Designing an antibody Fv against a bacterial helix-turn-helix protein

The surface our antibody covers is mostly helical, with a lysine on one side, a turn with exposed backbone in the middle, and a patch of tryptophans and leucines on the other. It belongs to a bacterial helix-turn-helix domain-containing protein. Every structure and outcome here is computed by a model, and none has been tested experimentally.

Here is the target: MVLYISTPELLKRYGVTKGTLINWRNKKDFPEPVIKAHGRSSSRYGIKAVDAWERDNGLLESLEIQPLISKRS

And here is the starting Fv: VH: QVQLVQSGAEVKKPGSSVKVSCKASGGSLSDYAIHWVRQAPGQGLEWMGGIDPEEDIIDYNQRFKGRVTITADESTSTAYMELSSLRSEDTAVYYCARTDNPPSDTYVFYYWGQGTLVTVSS VL: DIVMTQTPLSLSVTPGQPASISCRSSQSDPHPLLQPNYHWYLQKPGQSPQLLIYFDSNRASGVPDRFSGSGSGTDFTLKISRVEAEDVGVYYCMQEFLSSYTFGQGTKLEIK

Antibody residues are marked VH or VL and numbered sequentially along each chain; unmarked residues are the target's. At the outset, VH Asp52, VH Glu54 and VH Glu55 surround Lys18, the third VL loop lies along Gly15 to Thr17, and the first VL loop covers the patch around Trp24.

1. We begin with serine in place of VL Asp29, which has no lasting target contact, and tyrosine in place of VL Asn37, which hydrogen-bonds to Thr20. Predicted affinity increases, and both mutations are carried forward in the best design so far. The tyrosine lies against Thr20 and Asn23 and hydrogen-bonds to the latter, while VH Pro102 gains contact with Ile22. The ring's longer reach may help, though neither mutation is tested alone.

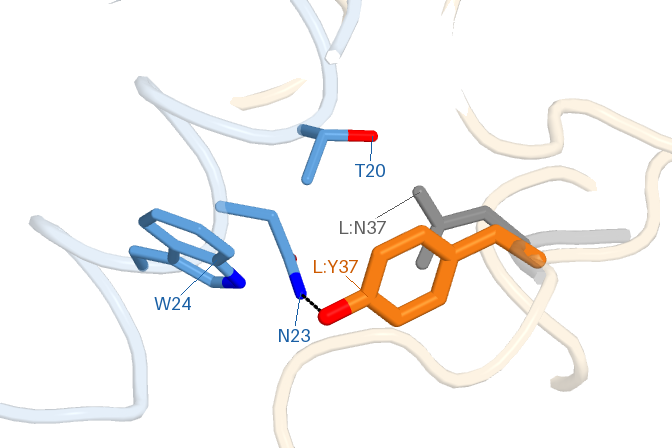
Tyrosine in place of VL Asn37 near Thr20, Asn23 and Trp24, with the old side chain gray, the new one orange and target residues blue. In every panel, a dashed line is a polar contact in that particular model; some don't hold up in repeat predictions, and the text doesn't count them.

2. Next comes histidine in place of VH Glu55, which salt-bridges Lys18 and hydrogen-bonds to Ser42 and Ser43. With it come valine in place of VL Leu34, which touches Trp24 and Leu63, and phenylalanine and leucine in place of VL Leu98 and VL Ser99, backbone partners of Thr17 and Gly15. The variant ranks far lower. Valine keeps the old contacts, but histidine only touches Pro8, and the other two trade hydrogen bonds for packing. Losing polar anchors on both chains probably explains it.

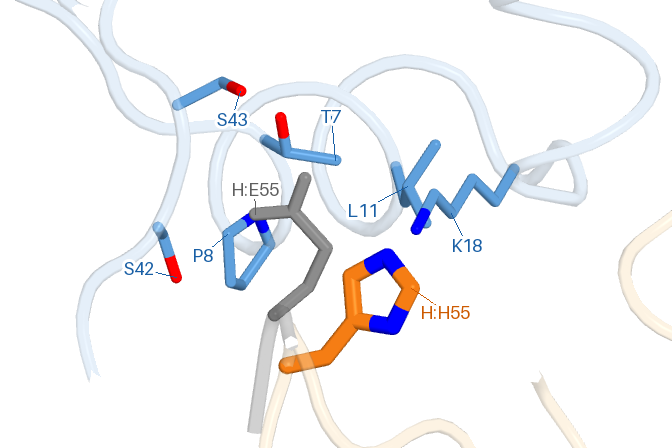
Histidine in place of VH Glu55, with Pro8, Lys18, Ser42 and Ser43.

3. Now take asparagine in place of VL Phe55, which rests on Gly19 and Asn23, and valine in place of VL Ser100, which grazes Thr17. The modelled interaction gets weaker. Asparagine hydrogen-bonds to Asn23 but leaves Gly19, and valine stays peripheral. Glycine leaves a helix face exposed, which a ring may cover better.

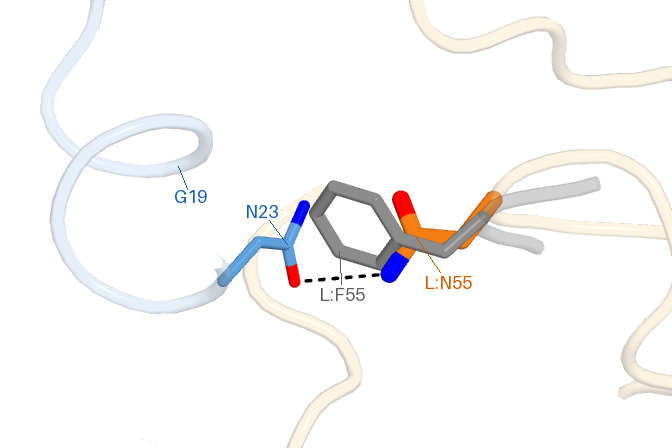
Asparagine in place of VL Phe55, with Gly19 and Asn23.

4. This variant has tyrosine in place of VH Glu55, the partner of Lys18 and Ser43, and aspartate in place of VL Ser100, beside Thr17. Predicted affinity decreases sharply. Tyrosine touches Thr7, Pro8, Lys18 and Ser42, while aspartate has no stable contact. Packing seems a poor substitute for the glutamate's salt bridge and hydrogen bonds.

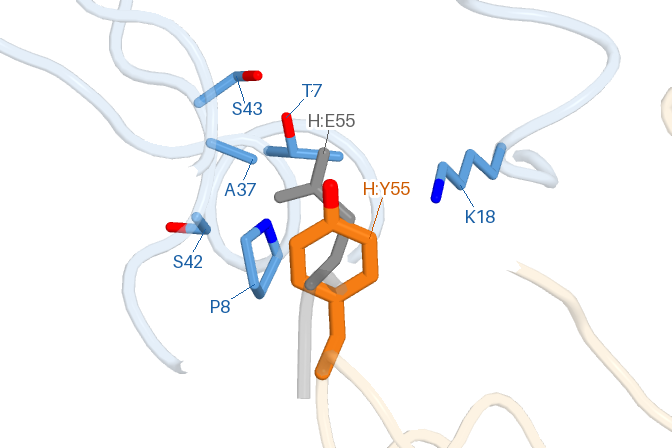
Tyrosine in place of VH Glu55, with Thr7, Pro8, Lys18 and Ser42.

5. Consider tyrosine in place of VH Ile57, which touches Pro8, and glutamine in place of VH Tyr107, which touches Ile22. By the model, this variant is less likely to bind. Both keep those partners, adding Leu11 and Gly19 respectively, but VH Glu55 loses its salt bridge to Lys18. That loss may outweigh the added packing.

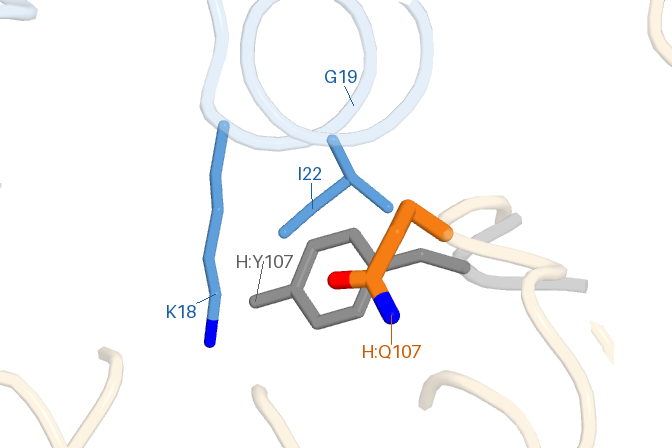
Glutamine in place of VH Tyr107, with Lys18, Gly19 and Ile22.

6. At the turn, we have threonine in place of VL Ser99, which hydrogen-bonds to the Gly15 backbone, and alanine in place of VL Tyr101, which leans on Thr17. The pair is predicted to impair binding severely. Threonine touches Val16 without those bonds, and alanine falls short of the target, so both plausibly loosen the hold on the turn.

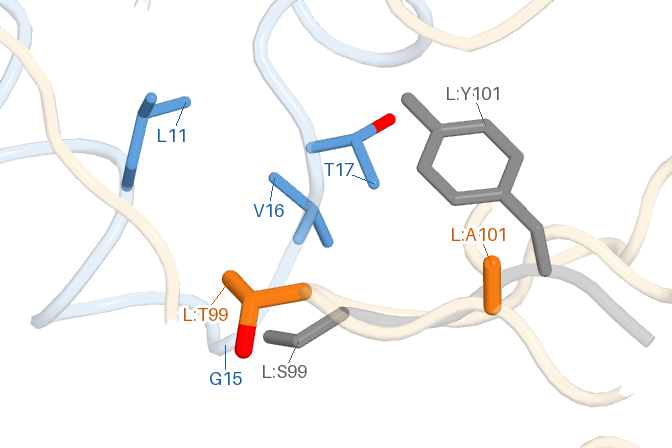
Threonine and alanine in place of VL Ser99 and VL Tyr101, with Gly15, Val16 and Thr17.

7. Here aspartate goes in place of VL Leu33, which nestles among Trp24, Lys28, Trp53, Asn57 and Leu59, and histidine in place of VL Phe55, over Gly19 and Asn23. Arginine and threonine go in place of VL Glu96 and VL Leu98, both hydrogen-bonded to Thr17. This ranks far lower. The model cannot place the antibody reliably, so contacts offer no explanation, though a charge in the hydrophobic patch could be costly.

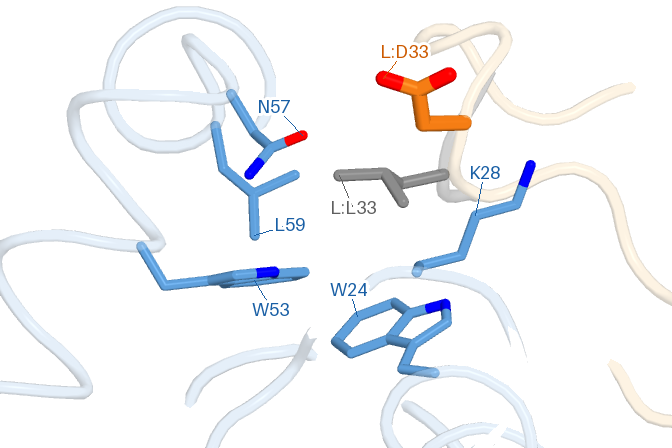
Aspartate in place of VL Leu33, laid onto the earlier design's pose, with Trp24, Trp53 and Leu59.

8. What about glutamine in place of VL Leu33, against both tryptophans, and isoleucine in place of VL Phe55, on Gly19 and Asn23? The modelled interaction gets much weaker. Glutamine bonds to the Asn57 backbone and touches Leu59 but leaves the tryptophans, and isoleucine only brushes Asn23. Lost packing at both sites is the likely cost.

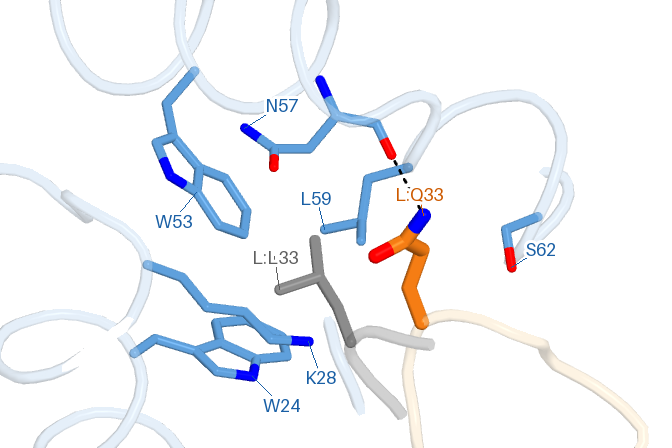
Glutamine in place of VL Leu33, with Trp24, Trp53, Asn57 and Leu59.

9. Next is asparagine in place of VH Glu55, which engages Lys18, Ser42 and Ser43, with glutamine in place of VL Ser100, at the edge of Thr17. Predicted affinity decreases. Asparagine shifts to Pro8 and Leu11, glutamine finds no lasting partner, and VH Asp52 also loses its bridge to Lys18. A new bridge from VH Glu74 to Arg40 apparently cannot compensate.

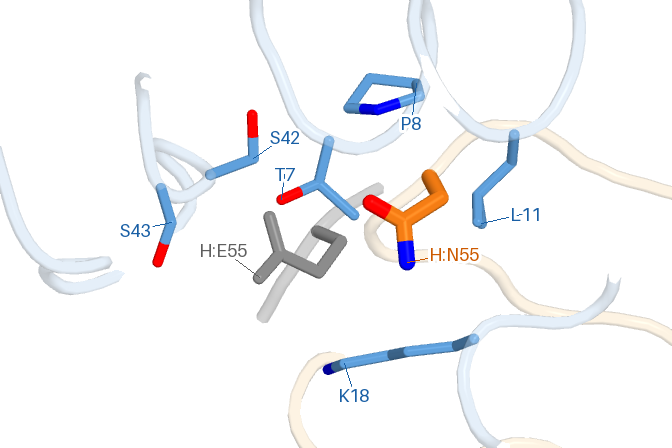
Asparagine in place of VH Glu55, with Pro8, Leu11 and Lys18.

10. Now asparagine goes in place of VL Leu34, on Trp24 and Leu63, and tyrosine in place of VL Phe55, on Gly19 and Asn23. Aspartate and arginine go in place of VL Ser99, bonded to Gly15, and VL Ser100, near Thr17. The variant ranks lower. Tyrosine bonds to the Gly19 backbone and arginine stays marginal. Asparagine hardly reaches the hydrophobic patch, and aspartate keeps only the main-chain bond to Gly15; either could account for the decline.

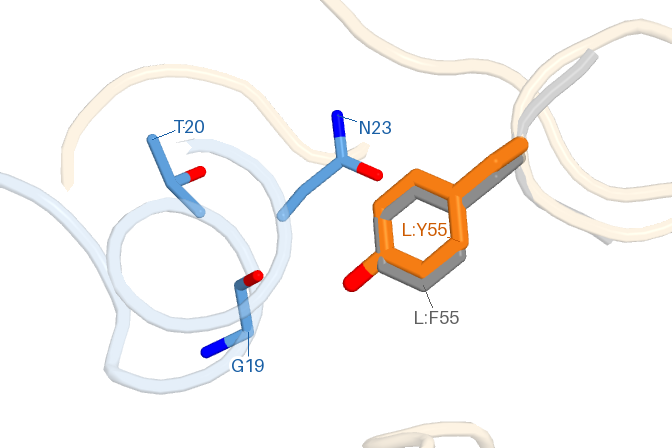
Tyrosine in place of VL Phe55, with Gly19, Thr20 and Asn23.

11. This variant puts glutamate in place of VH Asp52, paired with Lys18, and tryptophan in place of VH Tyr107, on Ile22. It adds phenylalanine and proline in place of VL Leu98 and VL Ser99, bonded to Thr17 and Gly15. Together they are predicted to impair binding. Glutamate keeps the salt bridge and both aromatics spread their contacts, but those bonds to the turn vanish, and VH Glu54 loses its bridge. Proline, lacking a backbone amide hydrogen, may suit this spot poorly.

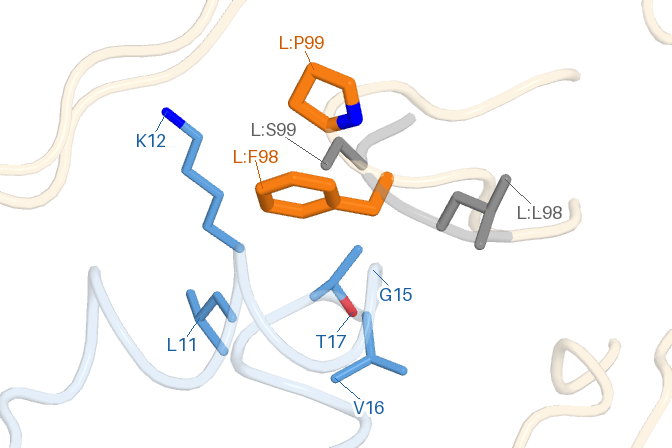
Phenylalanine and proline in place of VL Leu98 and VL Ser99 near Gly15 and Thr17, with the old binder laid onto the new pose.

12. Take aspartate in place of VH Glu55, the partner of Lys18, Ser42 and Ser43, and alanine in place of VL Leu33, on the tryptophan patch. Predicted affinity is essentially unchanged, and the best design so far stands. Aspartate preserves the salt bridge and hydrogen bonds, suggesting that the carboxylate matters more than length. Alanine leaves the tryptophans but touches Leu59 and makes a backbone bond to Ser62, so the leucine appears replaceable in this pairing.

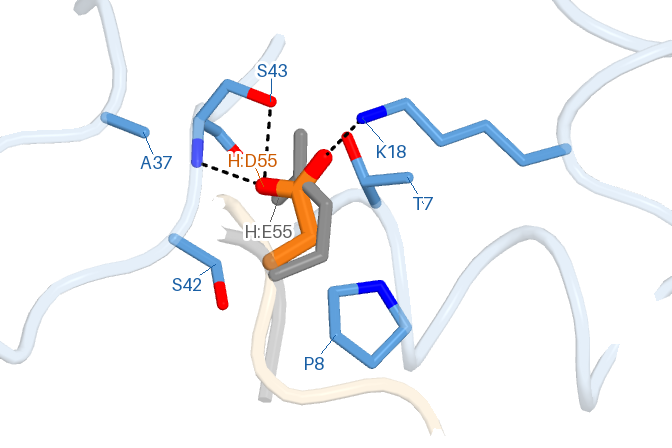
Aspartate in place of VH Glu55, with Thr7, Lys18, Ser42 and Ser43.

13. Histidine returns in place of VH Glu55, at Lys18, now with threonine in place of VL Leu34, on Trp24 and Leu63. The model finds binding less likely. Threonine keeps those contacts, while histidine turns to Arg40 and hydrogen-bonds there. The missing carboxylate is again a plausible cause.

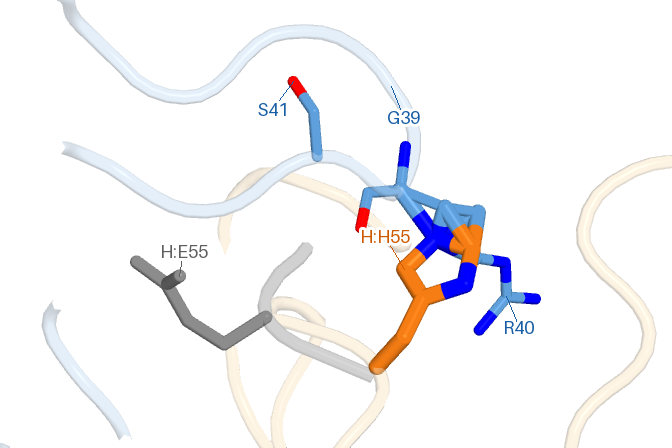
Histidine in place of VH Glu55 near Gly39, Arg40 and Ser41, with the old binder laid onto the new pose.

14. Here we have tryptophan in place of VH Tyr107, against Ile22, and leucine in place of VL Ser99, bonded to Gly15. The modelled interaction weakens. Tryptophan covers Lys18, Gly19 and Ile22, and leucine touches Gly15 and Val16 without hydrogen bonds. The turn's exposed backbone seems to prefer a small polar partner.

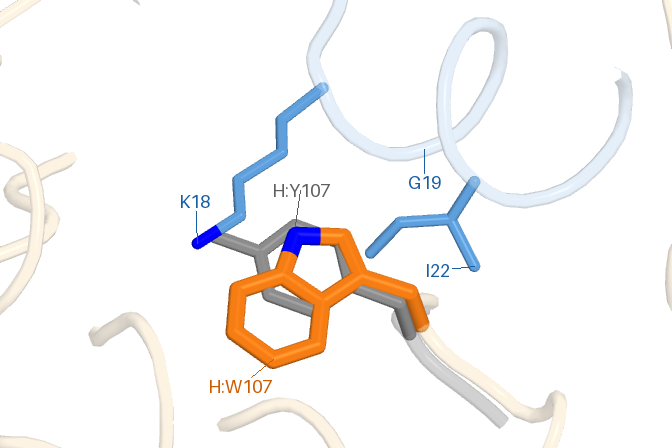
Tryptophan in place of VH Tyr107, with Lys18, Gly19 and Ile22.

15. Glutamates now go in place of VH Asp52, at Lys18, and VH Tyr107, at Ile22, with histidine and phenylalanine in place of VL Leu33 and VL Leu34, both on Trp24. Predicted affinity falls steeply. The glutamates retain their partners and phenylalanine packs broadly, but histidine leaves the tryptophans, keeping Asn57 and Leu59, and VH Glu54 loses its bridge to Lys18. These losses may add up.

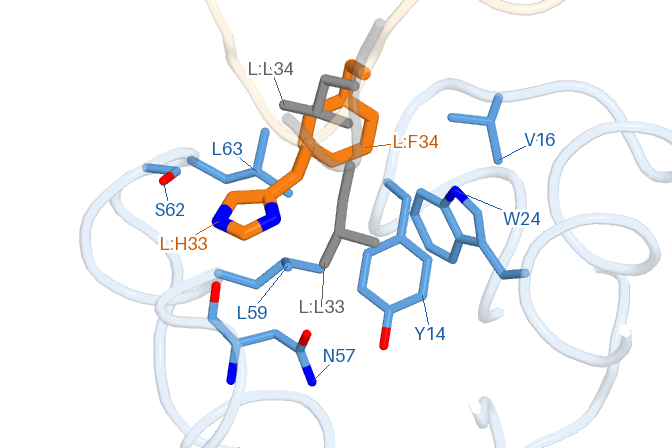
Histidine and phenylalanine in place of VL Leu33 and VL Leu34, with Trp24, Asn57, Leu59 and Leu63.

16. Aspartates go in place of VH Glu54, which bridges to Lys18, and VH Tyr107, on Ile22. Threonine and leucine go in place of VL Tyr37, on Thr20 and Asn23, and VL Ser99, bonded to Gly15. This variant ranks much lower. The aspartates bond to the backbones of Gly39 and Gly19 respectively, threonine scarcely meets Asn23, and leucine merely packs. Neither VH Asp54 nor VH Glu55 bridges to Lys18, so several anchors seem to suffer together.

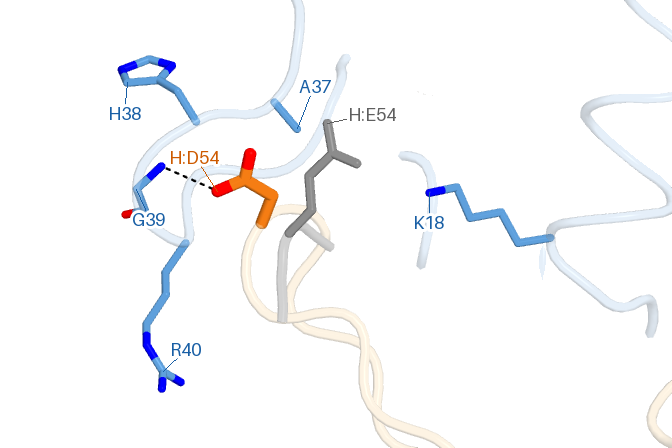
Aspartate in place of VH Glu54, with Lys18, Ala37, His38 and Gly39.

17. Now consider asparagine in place of VH Asp56, leucine in place of VH Ile58, glycine in place of VL Gln35 and phenylalanine in place of VL Tyr38. None of the old residues touches the target consistently. The set is predicted to improve binding and is kept. Only asparagine makes contact, hydrogen-bonding to the Arg40 backbone. Elsewhere, VL Pro30 meets Ser62, VL Phe55 reaches Thr20, and VL Tyr37 exchanges Asn23 for a hydrogen bond to Trp24. The loops may settle differently, but no single mutation can take the credit.

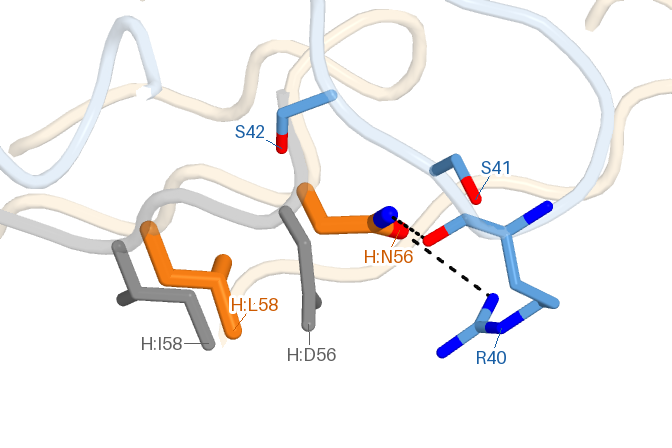
Asparagine and leucine in place of VH Asp56 and VH Ile58, with Arg40, Ser41 and Ser42.

The best design overall combines the mutations of variants 1 and 17, and the model ranks it far above the start: VH: QVQLVQSGAEVKKPGSSVKVSCKASGGSLSDYAIHWVRQAPGQGLEWMGGIDPEENILDYNQRFKGRVTITADESTSTAYMELSSLRSEDTAVYYCARTDNPPSDTYVFYYWGQGTLVTVSS VL: DIVMTQTPLSLSVTPGQPASISCRSSQSSPHPLLGPYFHWYLQKPGQSPQLLIYFDSNRASGVPDRFSGSGSGTDFTLKISRVEAEDVGVYYCMQEFLSSYTFGQGTKLEIK

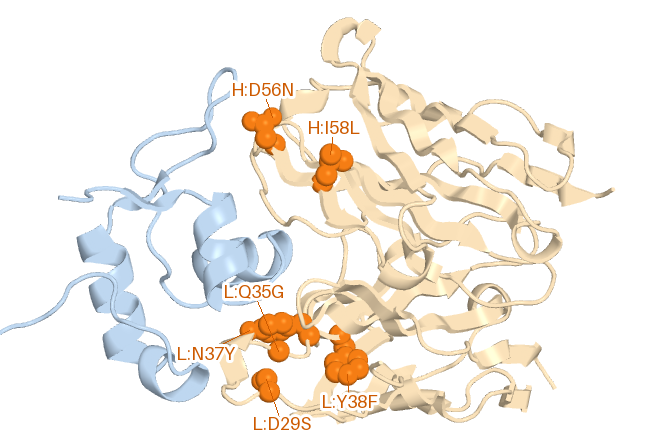
The final complex, with the target pale blue, the binder pale orange and side chains that differ from the start as orange spheres.

So what does this target want? Since mutations always come in groups, the answer is an inference. Around Lys18, the predictions favor acids: VH Asp52, VH Glu54 and either glutamate or aspartate at VH position 55, which also engages Ser42 and Ser43. Nearby, VH Ile57 covers Pro8, and the neutral amide of VH Asn56 suits the Arg40 backbone.

At the turn, they favor small, polar VL Ser99 against the backbone, with VL Glu96 and VL Tyr101 on Thr17. Along the helix from Gly19 to Asn23, they favor the rings of VH Tyr107, VL Tyr37 and VL Phe55. On the Trp24 patch, they favor nonpolar VL Leu33 and VL Leu34, although alanine at the former is tolerated in one pairing.

The predictions argue against removing the charge of VH Glu55, putting polar side chains on the tryptophan patch, or trading hydrogen bonds at the turn for bulk. They favor keeping these anchors and varying the loop positions around them.